Interviewer: The target is a membrane-bound lysozyme inhibitor of c-type lysozyme from Hyphomicrobiales, possibly just one domain of it. Its sequence is: MSFRLLSRLSTAVSLLLLPAIAEAKLARCFTTSDGYYDCDFRATDKDGSFEISAKRKPRYILVMEEPGLASAFVNLGTDRNVSLPGKFKRNKQDLACWFNDESRTRICAW

The starting design, a 78-residue minibinder, is: MSEEEIEKALEAAKERARKVLGNVELTDIRYRVKEGIIYFFFNVNGESYMVMVLVEDHTVDLELLIPNVEGYIRKLDQ

How does it sit?

Designer: Every structure and binding outcome here comes from computation, with no experiment behind it. The binder's third and fourth strands lay M52, L54, L62 and L64 over a largely hydrophobic target patch around P58, Y60, V74 and L76. On its first helix, R16 and V20 meet target S33. Binder R16, E35 and E47 form salt bridges with target D34, R80 and R104, respectively.

Interviewer: The first round makes H58F and N68D, both in binder loops. What happens?

Designer: Predicted binding is reduced. N68 hydrogen-bonds to the backbone of target E102 and touches S103, while aspartate keeps no steady contact, perhaps because it cannot donate that bond. Binder position 58 has no stable partner either way. The pose also shifts, and neither mutation can be blamed alone. The start remains the parent sequence.

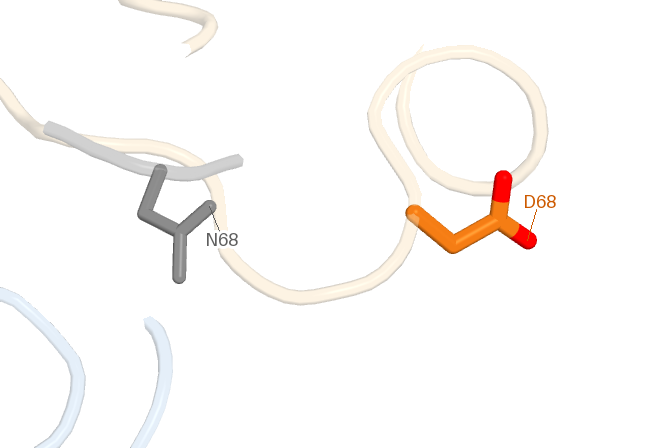
N68D, with the old binder laid onto the new pose, the old side chain gray and the new one orange; target residues, blue in these close-ups, are too distant to be drawn. These views use one predicted model apiece and draw its polar contacts as dashes; only those that persist from model to model count as bonds in the text.

Interviewer: What about P67S, in the loop after the fourth strand?

Designer: It is predicted to bind far worse. P67 rests against target T32, and with serine there is no reliable pose. Proline's ring may supply both packing and a useful restraint on the loop.

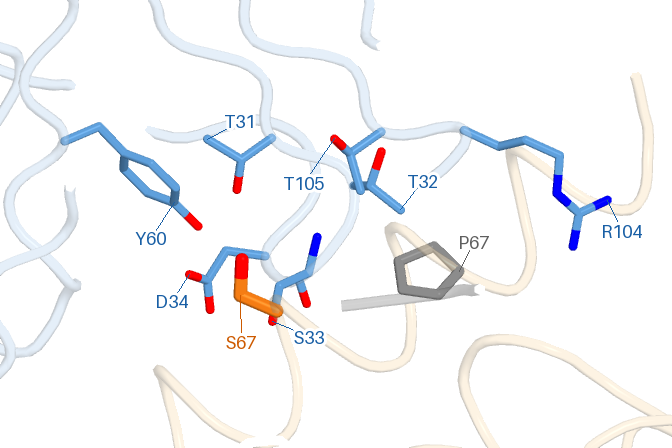
P67S laid onto the earlier pose, near target T32, S33 and D34.

Interviewer: And L64G with L65F, on the fourth strand?

Designer: The pair is expected to reduce affinity sharply. L64 nestles among target P58, Y60, V74 and L76, and the L65 backbone bonds to target S33. The variant has no dependable placement. Glycine removes the packing side chain and may loosen the strand, though phenylalanine could contribute too.

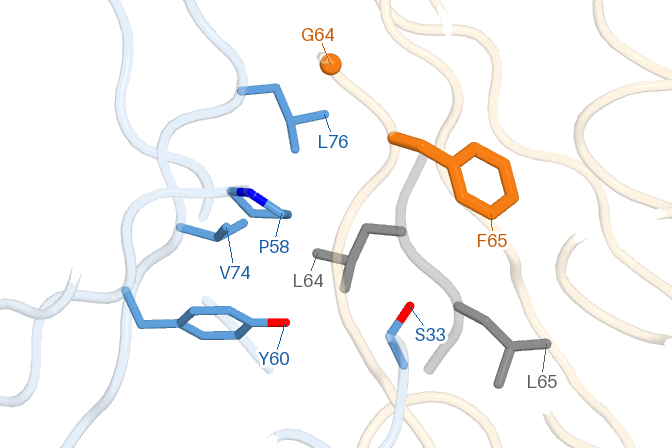
L64G and L65F laid onto the earlier pose, with target S33, P58, Y60, V74 and L76.

Interviewer: How do M52Y and V69W fare?

Designer: Predicted binding drops steeply. M52 lies against target L76 and V82, while V69, on the second helix, only grazes target P85. With bulky aromatics at both positions, no convincing complex emerges, so crowding is only a guess.

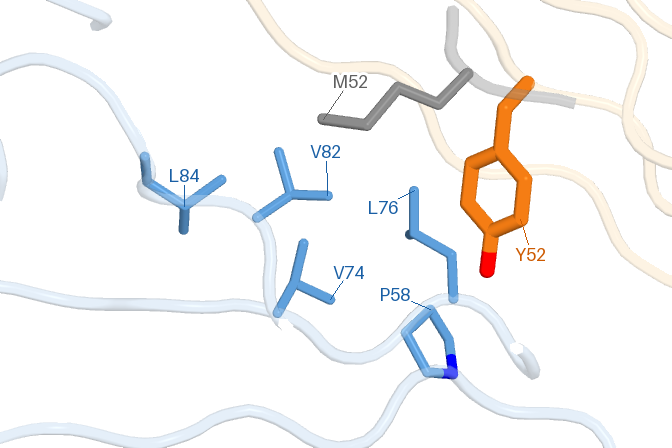
M52Y, with target V74, L76, V82 and L84.

Interviewer: What do L65N and Y72S do?

Designer: They are predicted to impair binding severely. The parent sequence has hydrogen bonds from the L65 backbone to target S33, and from Y72, on the second helix, to the target S83 backbone. Serine probably cannot match tyrosine's reach, but the pose becomes too uncertain to show which mutation matters.

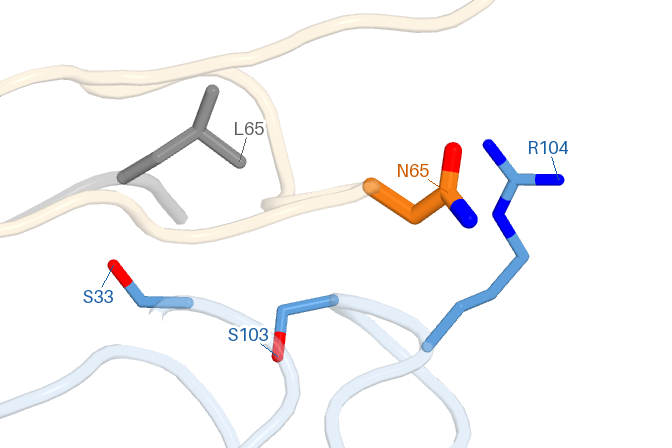
L65N laid onto the earlier pose, with target S33, S103 and R104.

Interviewer: And L64Q with V69I?

Designer: Expected affinity is much lower. Isoleucine is a modest change at the edge, by target P85, whereas glutamine brings a polar amide to leucine's hydrophobic site. That makes L64Q the likelier cause, but it isn't isolated, and there is no trustworthy pose to inspect.

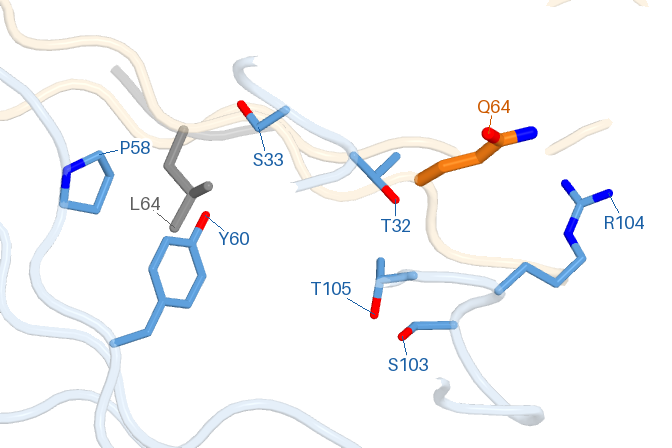
L64Q laid onto the earlier pose, near target S33, P58 and Y60.

Interviewer: What comes of R16H with P67H?

Designer: Predicted binding is reduced. H16 still hydrogen-bonds to target S33 but lacks arginine's salt bridge to D34. H67 trades target T32 for a hydrogen bond and packing with R104. As the pose shifts, binder L62 and L64 leave target P58. The new polar contacts apparently don't make up for the losses.

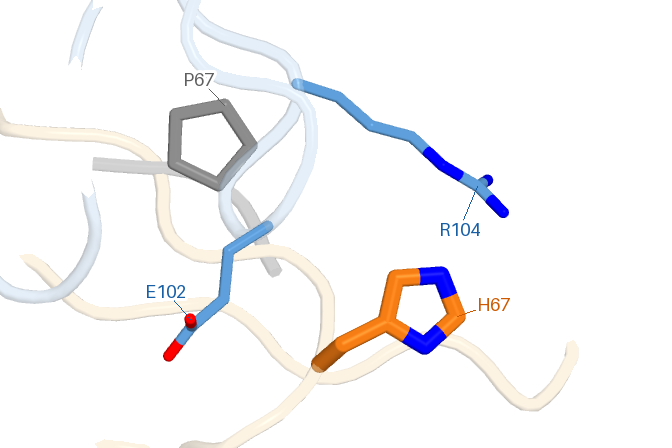
P67H, with the old binder laid onto the new pose, beside target E102 and R104.

Interviewer: Suppose P67S is paired with E35K?

Designer: That variant is predicted to bind far worse. Lysine replaces the loop glutamate that pairs with target R80, presumably turning attraction into repulsion, and the binder finds no clear pose. But P67S has that effect alone, so the cost of E35K is unknown.

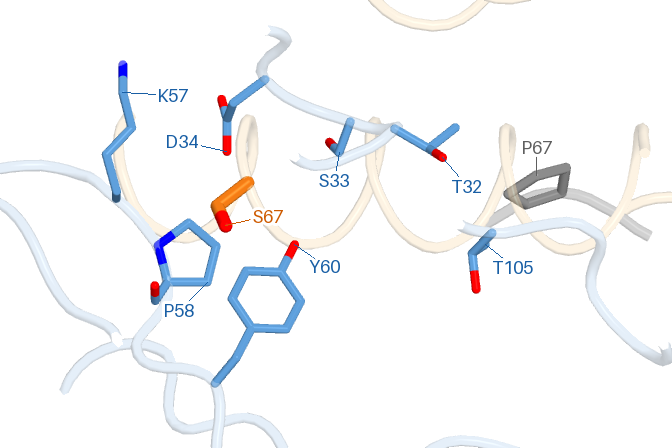
P67S laid onto the earlier pose, with target T32, S33 and D34 nearby.

Interviewer: And M52Y by itself?

Designer: It is expected to reduce affinity greatly. Tyrosine keeps methionine's contacts with target L76 and V82 and adds V74, while binder N68 slips off target S103. Those contacts don't explain so large a drop. A rigid ring may simply fit less well than flexible methionine.

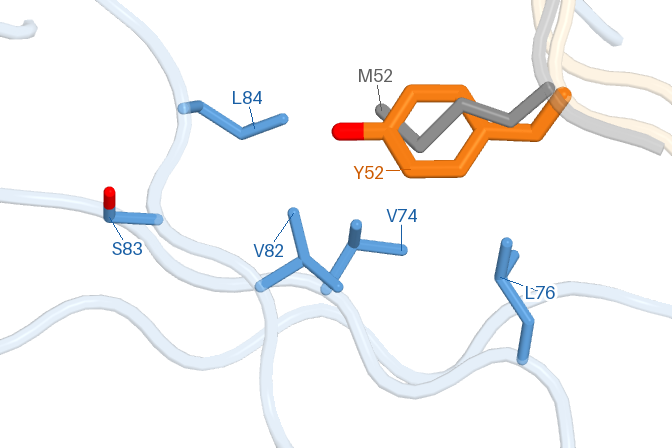
M52Y, with target V74, L76, V82, S83 and L84.

Interviewer: What about E35D with D61S?

Designer: Predicted binding is improved, and this becomes the parent sequence. The shorter D35 retains the packing and salt bridge with target R80. Position 61, on the fourth strand, has no lasting target contact before or after. The contacts therefore don't explain the gain, and neither mutation gets sole credit.

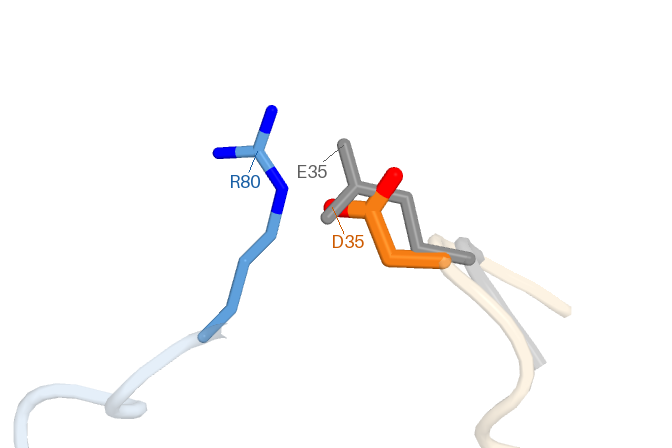
E35D, with target R80.

Interviewer: On that parent sequence, what does E63M do?

Designer: It is predicted to improve binding greatly, and it is carried forward. E63, on the fourth strand, only brushes target S33, whereas M63 hydrogen-bonds to it through its own backbone. The pose shifts, bringing binder M52 onto target V74 and binder V60 onto target R56 and L76. Binder L62 leaves target R56 and K57 and now sits on P58, Y60 and V74, while binder L64 lies against target P85 and S103. Since the new bond uses the backbone, I infer that swapping a charged side chain for a nonpolar one lets the strand settle differently.

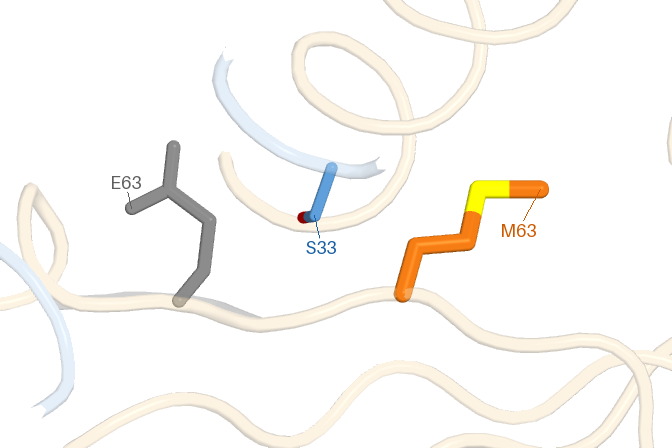
E63M, with the old binder laid onto the new pose, beside target S33.

Interviewer: How does L62Q compare with the new parent sequence?

Designer: Predicted binding is much reduced. Glutamine hydrogen-bonds to target S33 and Y60 but gives up leucine's packing on P58 and V74. Binder R16 and V20 also lose their hold on the target's S33 and D34 region. This site seems to favor hydrophobic filling over added hydrogen bonds.

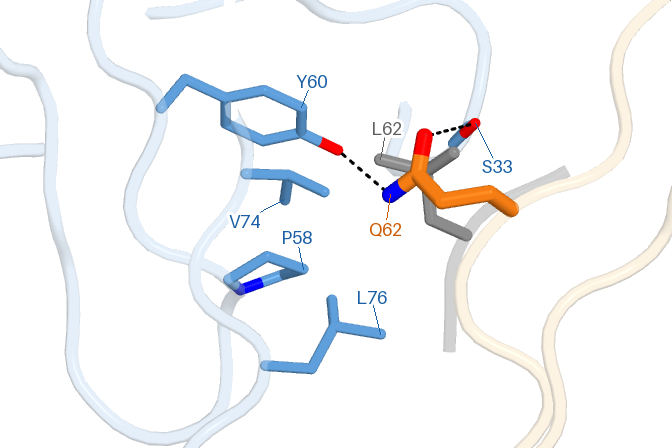
L62Q, with target S33, P58, Y60, V74 and L76.

Interviewer: And L64W?

Designer: It is predicted to bind far worse. Tryptophan keeps leucine's contacts with target P85 and S103 and also reaches L84, F88 and T105. The contacts alone don't account for the loss, though the large ring may be an awkward fit.

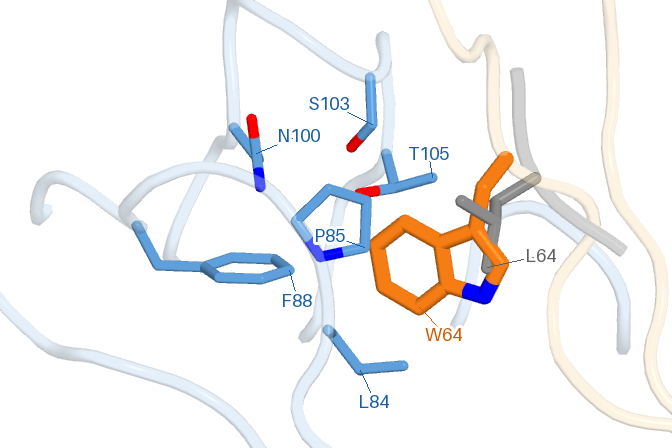
L64W, with target L84, P85, F88, S103 and T105.

Interviewer: What happens with L54A and L62P?

Designer: Expected affinity falls sharply. L54 covers target L76 and G77, but alanine scarcely reaches L76. P62 keeps only target Y60, and binder M52 and V60 lose packing too. Both mutations shrink hydrophobic side chains, and proline may also disturb the strand.

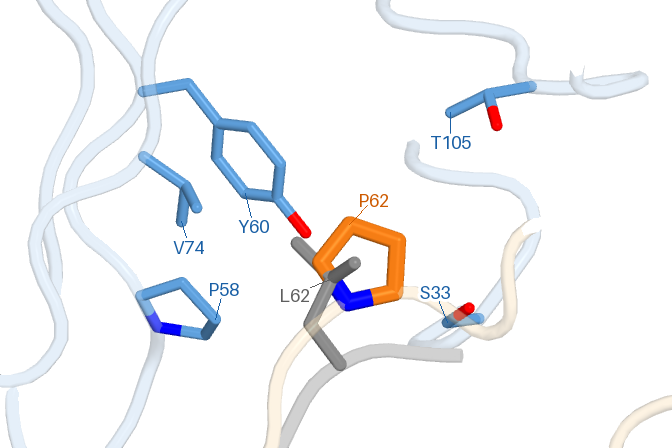
L62P, with target P58, Y60 and V74.

Interviewer: And Y39L with L64E?

Designer: Together they are predicted to impair binding heavily. Y39, on the second strand, just skims target V82. Glutamate puts a charge where L64 meets target P85 and S103, which may be costly to bury. With no credible pose, the effects can't be separated.

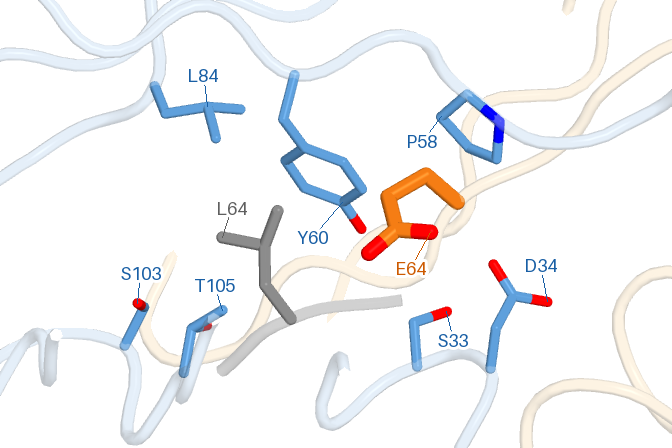
L64E laid onto the earlier pose, near target L84, S103 and T105.

Interviewer: How about L54Y with P67A?

Designer: Predicted binding is far weaker. Y54 keeps target L76 and G77 and adds T78. However, A67 hardly touches target E102, which proline packs against in this pose, and binder L62 loses target V74. Loss of the proline fits the earlier rounds, but tyrosine may share the blame.

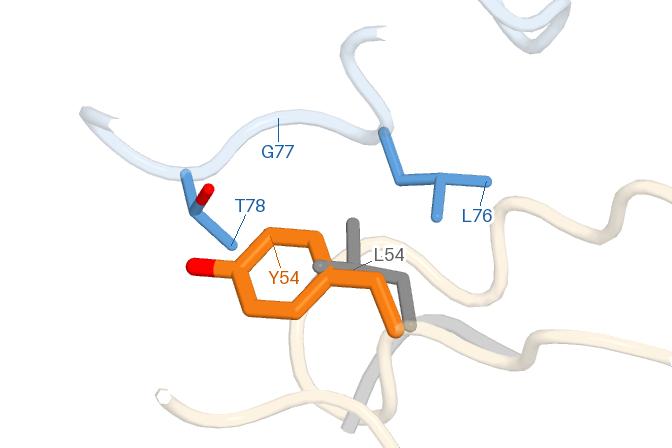
L54Y, with target L76, G77 and T78.

Interviewer: What do G36A and L54F give?

Designer: They are expected to reduce affinity markedly. G36, in a binder loop, sits just within reach of target T78, and L54 lies on L76 and G77. The variant has no well-defined pose. Added bulk at either position could crowd that target loop.

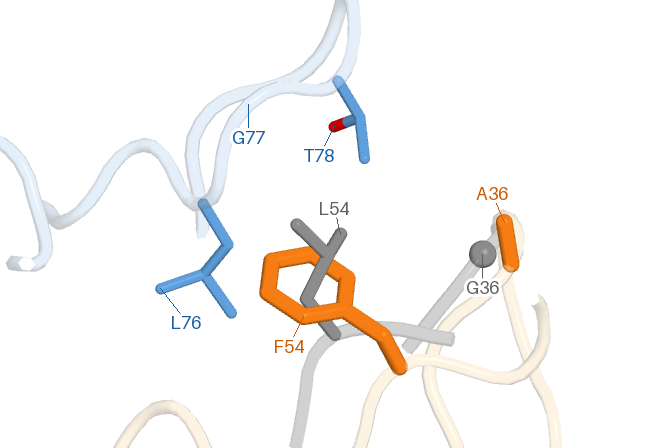
L54F and G36A, with target L76, G77 and T78.

Interviewer: And L62S?

Designer: It is predicted to bind much worse. Serine hydrogen-bonds to target Y60 but loses leucine's packing on P58, Y60 and V74. As with glutamine, a polar bond seems a poor exchange for hydrophobic contact.

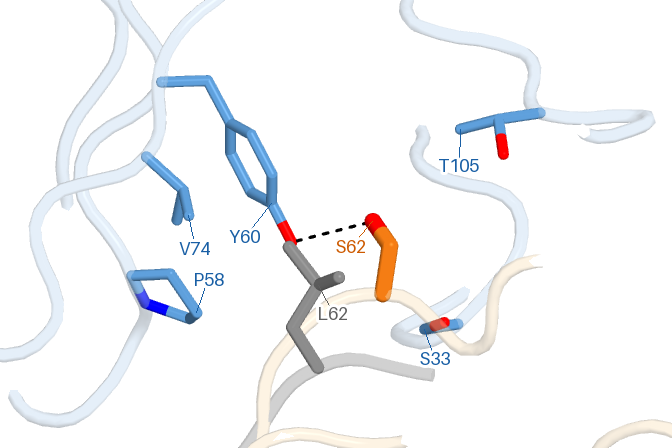
L62S, with target P58, Y60 and V74.

Interviewer: Which design comes out best overall?

Designer: The one carrying E35D, D61S and E63M. It is predicted to bind far better than the start, with a confidently modelled interface. Its sequence is: MSEEEIEKALEAAKERARKVLGNVELTDIRYRVKDGIIYFFFNVNGESYMVMVLVEDHTVSLMLLIPNVEGYIRKLDQ

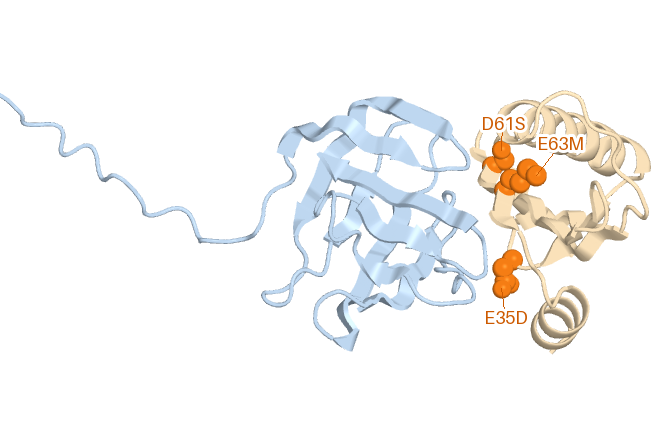
The final complex, with the target pale blue, the binder pale orange and the side chains that differ from the start as orange spheres.

Interviewer: So what does this target want from a binder?

Designer: The predictions favor a strand with medium-sized hydrophobic side chains and backbone hydrogen bonds to the target. Binder L62 covers target P58, Y60 and V74, and L64 meets P85 and S103. The backbones of M63 and L65 bond to target S33 and S103, with methionine preferred over glutamate at 63. Alongside, binder M52, L54 and V60 cover the area around target V74 and L76, and P67 rests on target E102.

Around that core, the favored design pairs binder R16 with target D34, D35 with R80, and E47 with R104, though no single mutation tests these salt bridges.

The predictions argue most directly against polar residues at binder position 62, tryptophan at 64, tyrosine at 52 and serine at 67. Shrinking or enlarging L54, or making L64 tiny, polar or charged, also looks unfavorable, but that evidence comes only from paired mutations. On this surface, extra contacts alone don't ensure better predicted binding.